# A nanobody on the helical face of a bacterial PIN domain

The binder covers a mostly helical surface of a bacterial PIN domain-containing protein. Aromatic and aliphatic side chains form a hydrophobic patch there, bordered by acidic residues and a short lysine-bearing loop.

Target sequence: MKSKSQRIILDTNLWISFLISKNYAQLDEIIFERKCTLIFSEELLNEFLEVIKRPKLRRFFSQEDTENLIETIEEYAEFIDVSSNVEICRDEKDNFLLSLSKDSNADFLLTGDQDLLVLEKFEKTNILKISQFLATQ

Starting nanobody: QVQLVESGGGLVQPRGSLRLSCAASGFTRRISFMSWYRQAPGKEREMVSTIRNLFGIKNYSDSVKGRFTISRDNAKNTVYLHMNSLKPEDTAVYYCNAVTSEGNPWGQGTQVTVSS

Co-folded model of the target and the binder:
Amino acid sequence: MKSKSQRIILDTNLWISFLISKNYAQLDEIIFERKCTLIFSEELLNEFLEVIKRPKLRRFFSQEDTENLIETIEEYAEFIDVSSNVEICRDEKDNFLLSLSKDSNADFLLTGDQDLLVLEKFEKTNILKISQFLATQ
Amino acid sequence: QVQLVESGGGLVQPRGSLRLSCAASGFTRRISFMSWYRQAPGKEREMVSTIRNLFGIKNYSDSVKGRFTISRDNAKNTVYLHMNSLKPEDTAVYYCNAVTSEGNPWGQGTQVTVSS
């Protein structure tokens, strides 16, 4: 019997800290083995690409490295057109992540943002830190 | 079973170049990172360069940035360290390290000597 792929959103700050740290090697394996599906939208990807252009992050994200990263994201991600307009949080970026969670039927939203973490769950989506997610795997 | 084999070390003149190789075999788990470390006599082992394999994200220590380049051969499960503008301070045993979900094995090391 084939197990379902876990549908996972990472916020932008978590993507960056994940990619440049030496931690969380277990997530690389889970992604490579297709045990999860990464969830993006065009808006989330564009935000990520804008952030990695910042001067202090350029040492990690050369042009070539960015092109390879995008190819990998496209290989392992599902892109969702977001139509919901959630208005629970004061920060519009947090509300966008909740809208993406809803429209993608995400199983998990991984974040370090306390304003999101305090919710614990939003509709179908469990909201937790990456370390907590990995501990359950 | 798991094995990392470094090669390509040797004696080189200052401002010379070398290419080190690290071939990985026997791994049953995804190698998430492959890294180069070095250790000079009487000093602690230090990170030189690392690559996050799935995403291709690279990092370098400040002492080698702009002179060394890490790369990966997707077909051979091998990483390289391209060393340019070598200095006597780069003299060390260079070690390959792999990070997996089940362990972080080391290679045996390869000696690089930059003579004056």
């Amino acid at each position: 019997m084939k197990s379902k792929s876990q549908r996972i959103i990472l916020d932008t700050n978590l993507w960056i800290s994940f990619l440049i740290s030496k931690n969380y090697a277990q997530l690389d394996e889970i992604i490579f083995e297709r045990k999860c599906t990464l969830i993006f939208s065009e808006e989330l990807l564009n935000e990520f690409l804008e952030v990695i252009k910042r001067p202090k992050l350029r040492r990690f994200f050369s042009q070539e490295d960015t092109e390879n990263l995008i190819e990998t994201i496209e290989e392992y991600a599902e892109f969702i057109d977001v139509s919901s307009n959630v208005e629970i949080c004061r920060d519009e970026k947090d509300n966008f992540l909740l809208s993406l969670s809803k429209d993608s039927n995400a199983d998990f939203l991984l974040t370090g943002d306390q304003d999101l973490l305090v919710l614990e769950k939003f509709e179908k989506t469990n909201i937790l830190k990456i370390s907590q997610f990995l501990a359950t795997q | 079973q798991v094995q990392l084999v470094e090669s390509g070390g040797g004696l080189v003149q200052p401002r010379g170049s070398l290419r080190l190789s690290c071939a990985a075999s026997g791994f049953t788990r995804r190698i998430s990172f492959m890294s180069w470390y070095r250790q000079a006599p009487g000093k602690e082992r230090e990170m030189v360069s690392t690559i996050r394999n799935l995403f291709g994200i690279k990092n370098y220590s400040d002492s080698v940035k702009g002179r060394f380049t890490i790369s990966r051969d997707n077909a051979k499960n091998t990483v390289y360290l391209h060393m340019n503008s070598l200095k006597p301070e780069d003299t060390a045993v260079y070690y390959c390290n792999a990070v997996t979900s089940e362990g972080n094995p080391w290679g045996q090391g390869t000696q690089v000597t930059v003579s004056s």

Numbering runs sequentially along each chain, with no antibody scheme applied. All structures and binding outcomes here are computed rather than measured. Each trial makes a replacement in the parent sequence, the best design up to that point, and is compared with it.

## CDR1 and CDR2 around the hydrophobic patch

The first trial is F33W in CDR1, where the binder's Phe33 rests against Lys22 in the target's loop. In terms of predicted binding, it is an improvement. Tryptophan keeps that contact and reaches target Ile20 and Ser21, although binder Arg52 loses a hydrogen bond to the Ser21 backbone. The larger ring probably covers the loop more fully, and F33W joins the parent sequence.

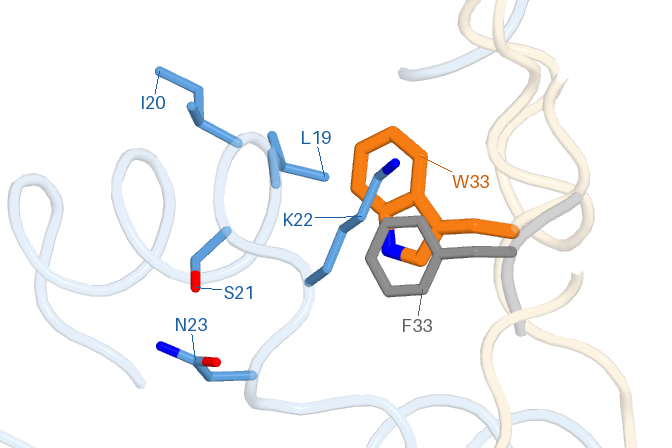
F33W beside target residues Leu19 to Asn23, with the old side chain in gray, the new one in orange and the target in blue. The close-ups each come from a single predicted structure, whose polar contacts are dashed; only those that persist from model to model count as bonds in the text.

I57E replaces a CDR2 isoleucine that lies against target Leu19, Phe61 and Asp65. In a phrase, the prediction is much worse. Glutamate finds no stable partner, and contacts with target Ile20, Lys22 and Ala25 disappear elsewhere. A carboxylate is likely a poor match for hydrophobic neighbors and a nearby aspartate.

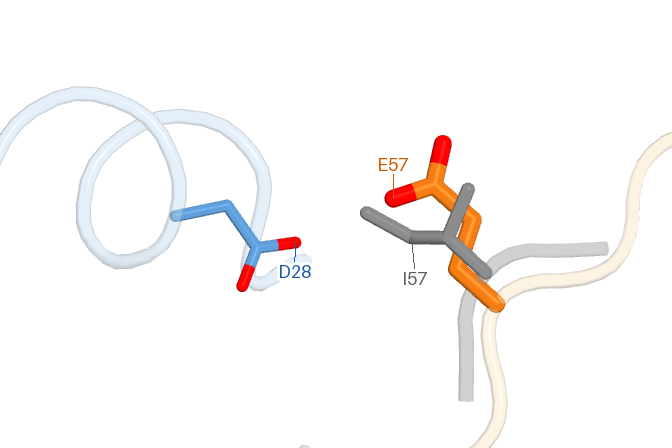
I57E with target Asp28, the old binder laid onto the new pose.

S32R alters a CDR1 serine that sits against target Ala25 and Asp28 and hydrogen-bonds to the Ala25 backbone. The replacement sharply reduces predicted affinity. The variant has no reliable bound arrangement, so its contacts cannot be read. Despite the acidic surroundings, arginine may simply be too long for the space.

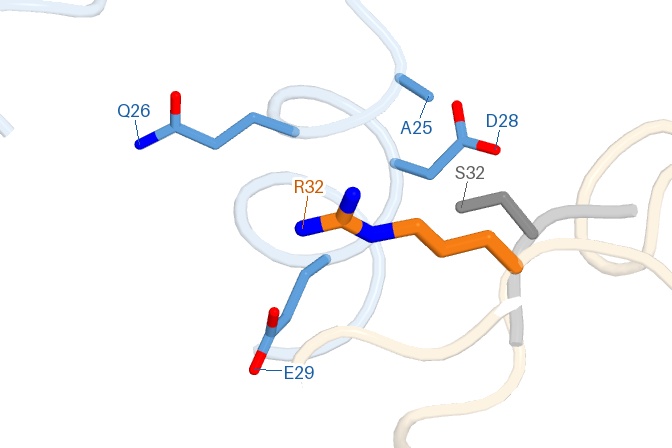
S32R with target Ala25, Gln26, Asp28 and Glu29.

G56K adds a side chain in CDR2, where glycine only grazes target Asp65 and Asn68. This is probably a neutral change for modelled binding. Lysine leans on Asn68 but forms no salt bridge with Asp65. Binder Ser101 gains a backbone hydrogen bond to target Glu29, while binder Trp33 loses target Ile20. The position appears to have room, but the parent sequence keeps glycine.

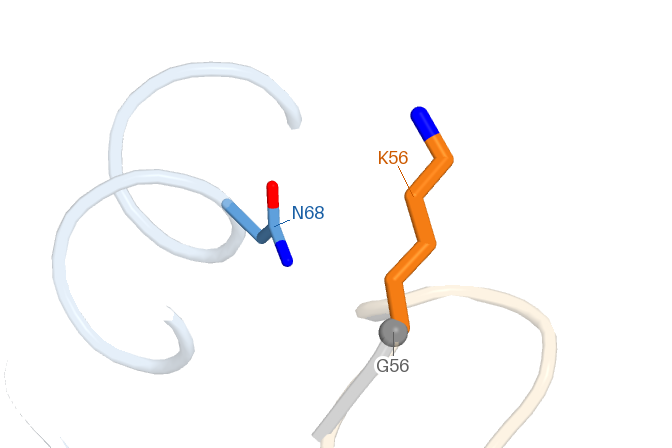
G56K with target Asn68.

N59E changes a CDR2 asparagine that lightly brushes target Arg59 and Phe60. For predicted binding, it is a step backward. Glutamate makes no lasting contact, so no salt bridge with the target's arginine emerges. Contacts around the target loop also rearrange, with binder Ser35 losing its hydrogen bond to Lys22. An unpaired charge may be costly on this acid-rich surface.

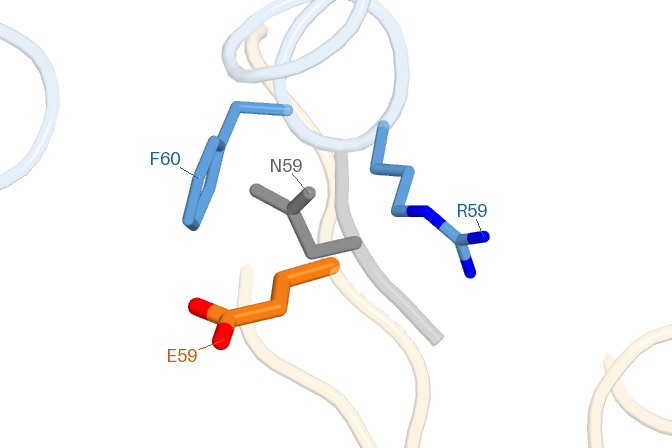
N59E with target Arg59 and Phe60.

S32L returns to the binder serine that nestles against target Ala25 and Asp28. The computed verdict is far worse. Leucine touches both, plus target Glu29 and Phe32, but cannot supply the serine's hydrogen bond. Binder Trp33 and Ser101 also lose their packing against target Ile20 and Gln26, respectively. As with arginine, bulk here probably disturbs how the binder seats.

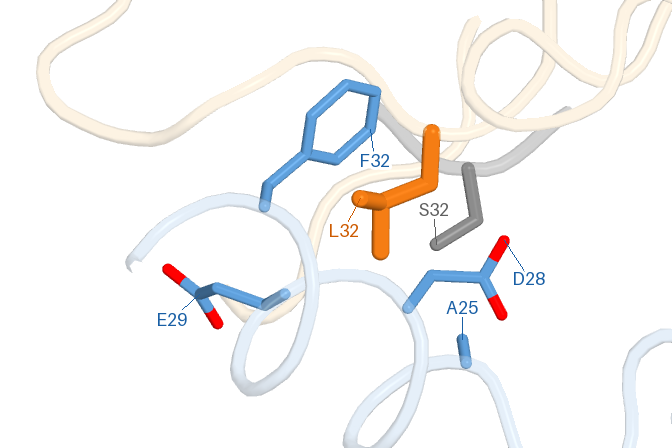
S32L with target Ala25, Asp28, Glu29 and Phe32.

R52I removes a CDR2 arginine that forms a salt bridge with target Asp28, lies against Phe18 and hydrogen-bonds to the backbones of Phe18 and Leu19. Predicted affinity falls steeply, and no dependable pose results. Arginine can engage a carboxylate and backbone carbonyls at once, while isoleucine can do neither. That polar network likely anchors the binder.

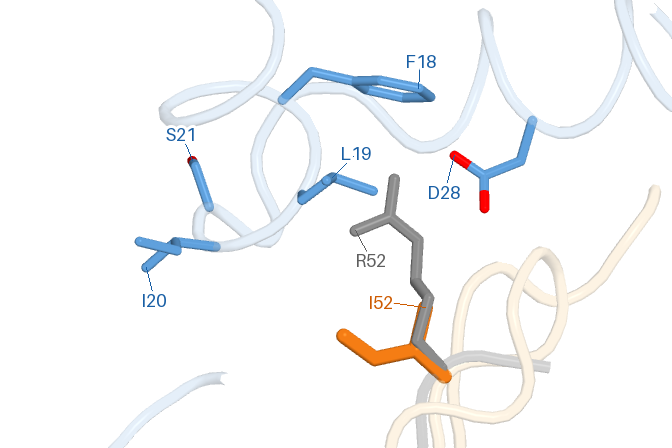
R52I with target Phe18 to Ser21 and Asp28, the variant laid onto the earlier design's pose.

I57S puts a small, uncharged side chain where the binder's isoleucine meets target Leu19, Phe61 and Asp65. The variant is expected to bind much more weakly. Serine only skims target Leu19, Phe60 and Phe61. Since both serine and glutamate fare badly, the likely shared cause is lost hydrophobic packing.

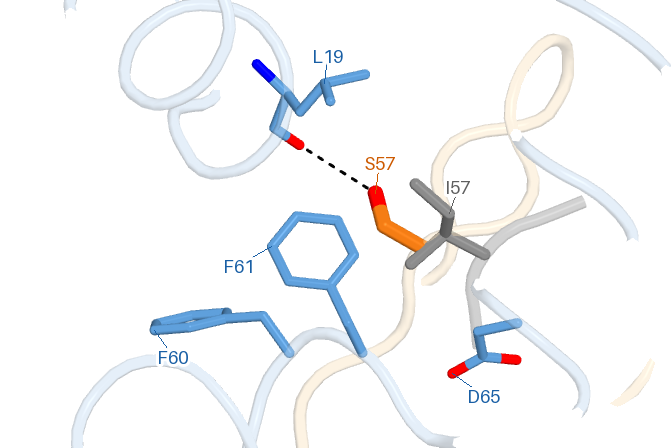
I57S with target Leu19, Phe60, Phe61 and Asp65.

## CDR3 at the acidic rim

S101T adds a methyl group to a CDR3 serine that touches target Gln26 and hydrogen-bonds to Glu29. In terms of predicted binding, it loses ground. Threonine keeps both interactions and also presses on target Ala25 and Glu29. The salt bridge to Glu29 passes from binder Arg29 to Arg30, and binder Ser32 loses its hydrogen bond to Ala25. Crowding is possible, but the contacts give no clear explanation.

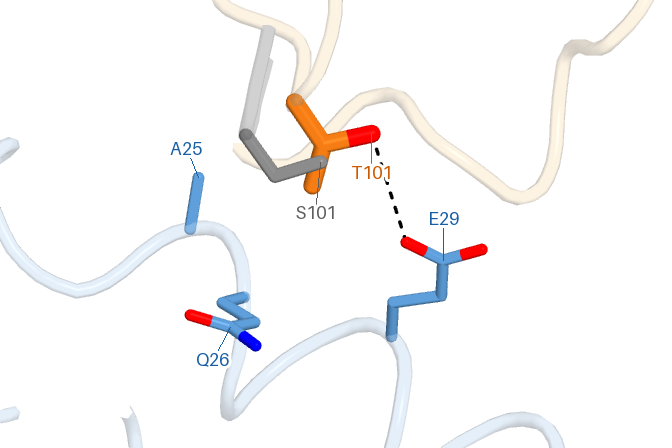
S101T with target Ala25, Gln26 and Glu29.

## The tip of CDR2

G56I places a branched hydrophobic side chain where the binder's glycine lies just within reach of target Asp65 and Asn68. In a word, the prediction is better. Isoleucine makes only glancing contact with these residues and target Leu69, while binder Arg52 gains packing against target Leu19. CDR1 shifts as it does with S101T, so that shift alone is unlikely to explain the gain. Isoleucine may shape the loop in a way that glycine and lysine do not, but the contacts leave the cause open. G56I is carried forward alongside F33W.

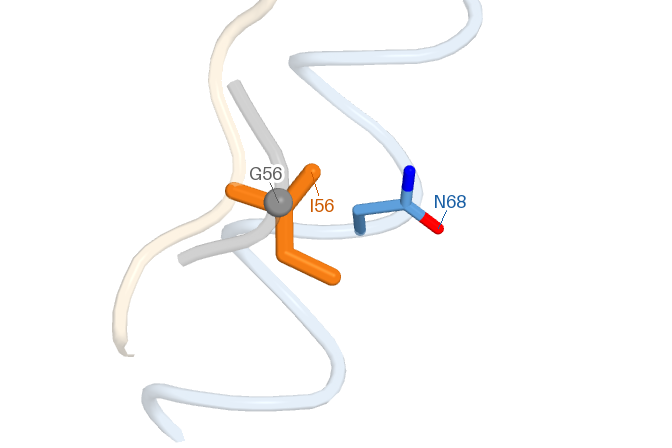
G56I with target Asn68.

F55V shrinks the binder residue that sits among target Trp15, Phe18, Leu19, Ile31, Leu69 and Thr72. The replacement greatly lowers predicted affinity. Valine retains Leu19, Leu69 and Thr72 but no longer reaches the others. New backbone hydrogen bonds from binder Leu54 and Ile56 to target Thr72 and Asn68 do not compensate. The phenyl ring probably fills a hollow that valine leaves partly empty.

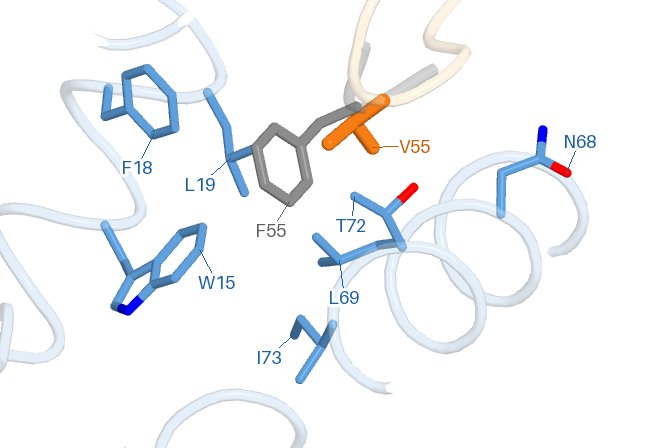
F55V with target Trp15, Phe18, Leu19, Asn68, Leu69, Thr72 and Ile73.

## CDR1 along the helix edge

S32A removes the hydroxyl from binder Ser32, which in the current parent sequence touches target Ala25 and Asp28 without a hydrogen bond. Modelled binding is about the same. Alanine preserves both contacts, which, set beside arginine and leucine, suggests that small size matters more than the hydroxyl. Serine stays.

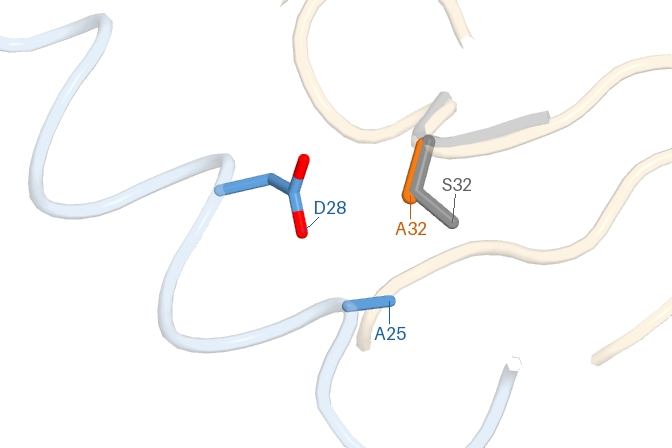
S32A with target Ala25 and Asp28.

R29S shortens a binder arginine that now rests on target Phe32. For predicted binding, it is neither a gain nor a loss. Serine also contacts Phe32, so the long charged side chain seems dispensable here. The replacement is not adopted.

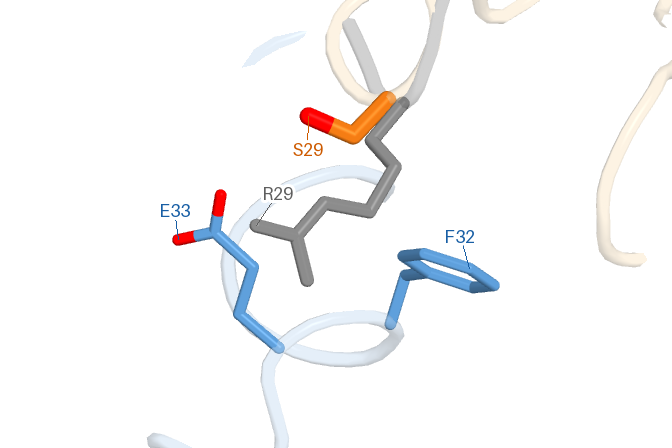
R29S with target Phe32 and Glu33.

R30S replaces the binder arginine that lies against target Glu29 and forms a salt bridge with it. The computed result, in a word, is neutral. Serine makes only faint contact with target Ala25 and Glu29. Meanwhile, binder Phe27 meets Glu29, Trp33 hydrogen-bonds to the target's Ser21 backbone, and Ser101 touches target Gln26. Either these offset the loss or the salt bridge contributes little. The parent sequence keeps arginine.

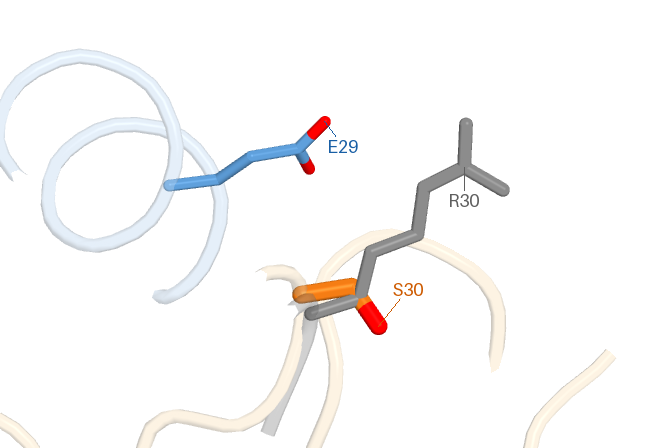
R30S with target Glu29.

## CDR3 against the target loop

V99I enlarges a CDR3 valine that leans on target Lys22. The replacement leaves predicted affinity essentially unchanged. Isoleucine makes the same contact, and its extra carbon apparently finds nothing new to cover. Valine is retained.

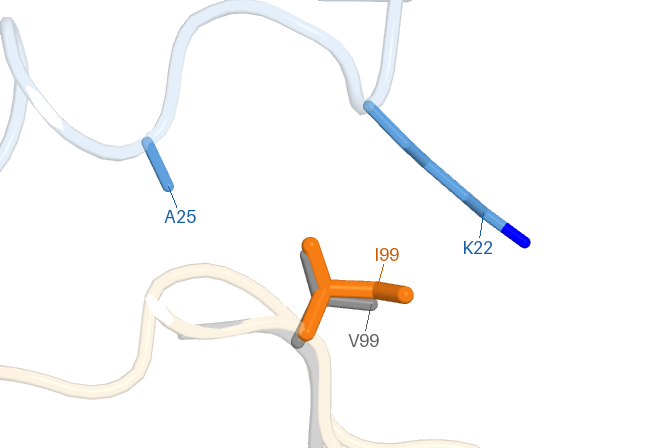
V99I with target Lys22 and Ala25.

## What the target asks of a binder

The best design carries F33W and G56I. It is predicted to bind better than the starting nanobody, with a confidently modelled interface.

Final sequence: QVQLVESGGGLVQPRGSLRLSCAASGFTRRISWMSWYRQAPGKEREMVSTIRNLFIIKNYSDSVKGRFTISRDNAKNTVYLHMNSLKPEDTAVYYCNAVTSEGNPWGQGTQVTVSS

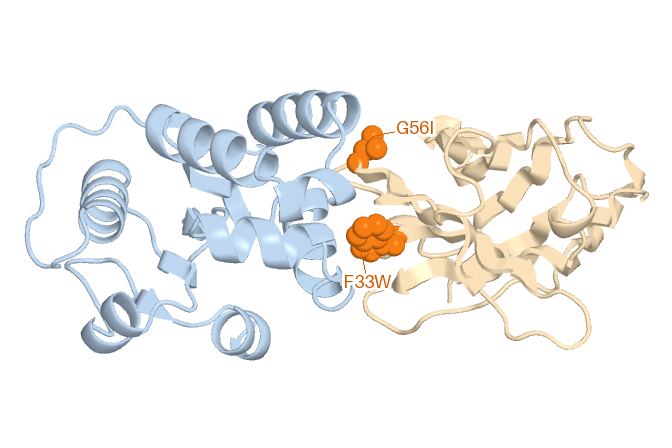
The whole final complex, with the target in pale blue, the binder in pale orange and the side chains that differ from the start as orange spheres.

The predictions favor an interface carried by CDR2. Binder position 55 suits a large aromatic against target Trp15, Phe18 and their neighbors, and position 57 a hydrophobic side chain against target Leu19 and Phe61. Position 52 favors arginine, joining target Asp28 to the nearby backbone. Binder Leu54 extends the hydrophobic contact to target Ile31, Phe32, Thr72 and Tyr76, though it is untested.

Around that core, the predictions prefer tryptophan at binder position 33 over the target's loop, isoleucine at 56, a small residue at 32 and serine over threonine at 101. Binder positions 29, 30 and 99 each tolerate the single replacement tried. The modelled results argue against bulk at 32, glutamate at 57 or 59, and trading Arg52, Phe55 or Ile57 for smaller side chains.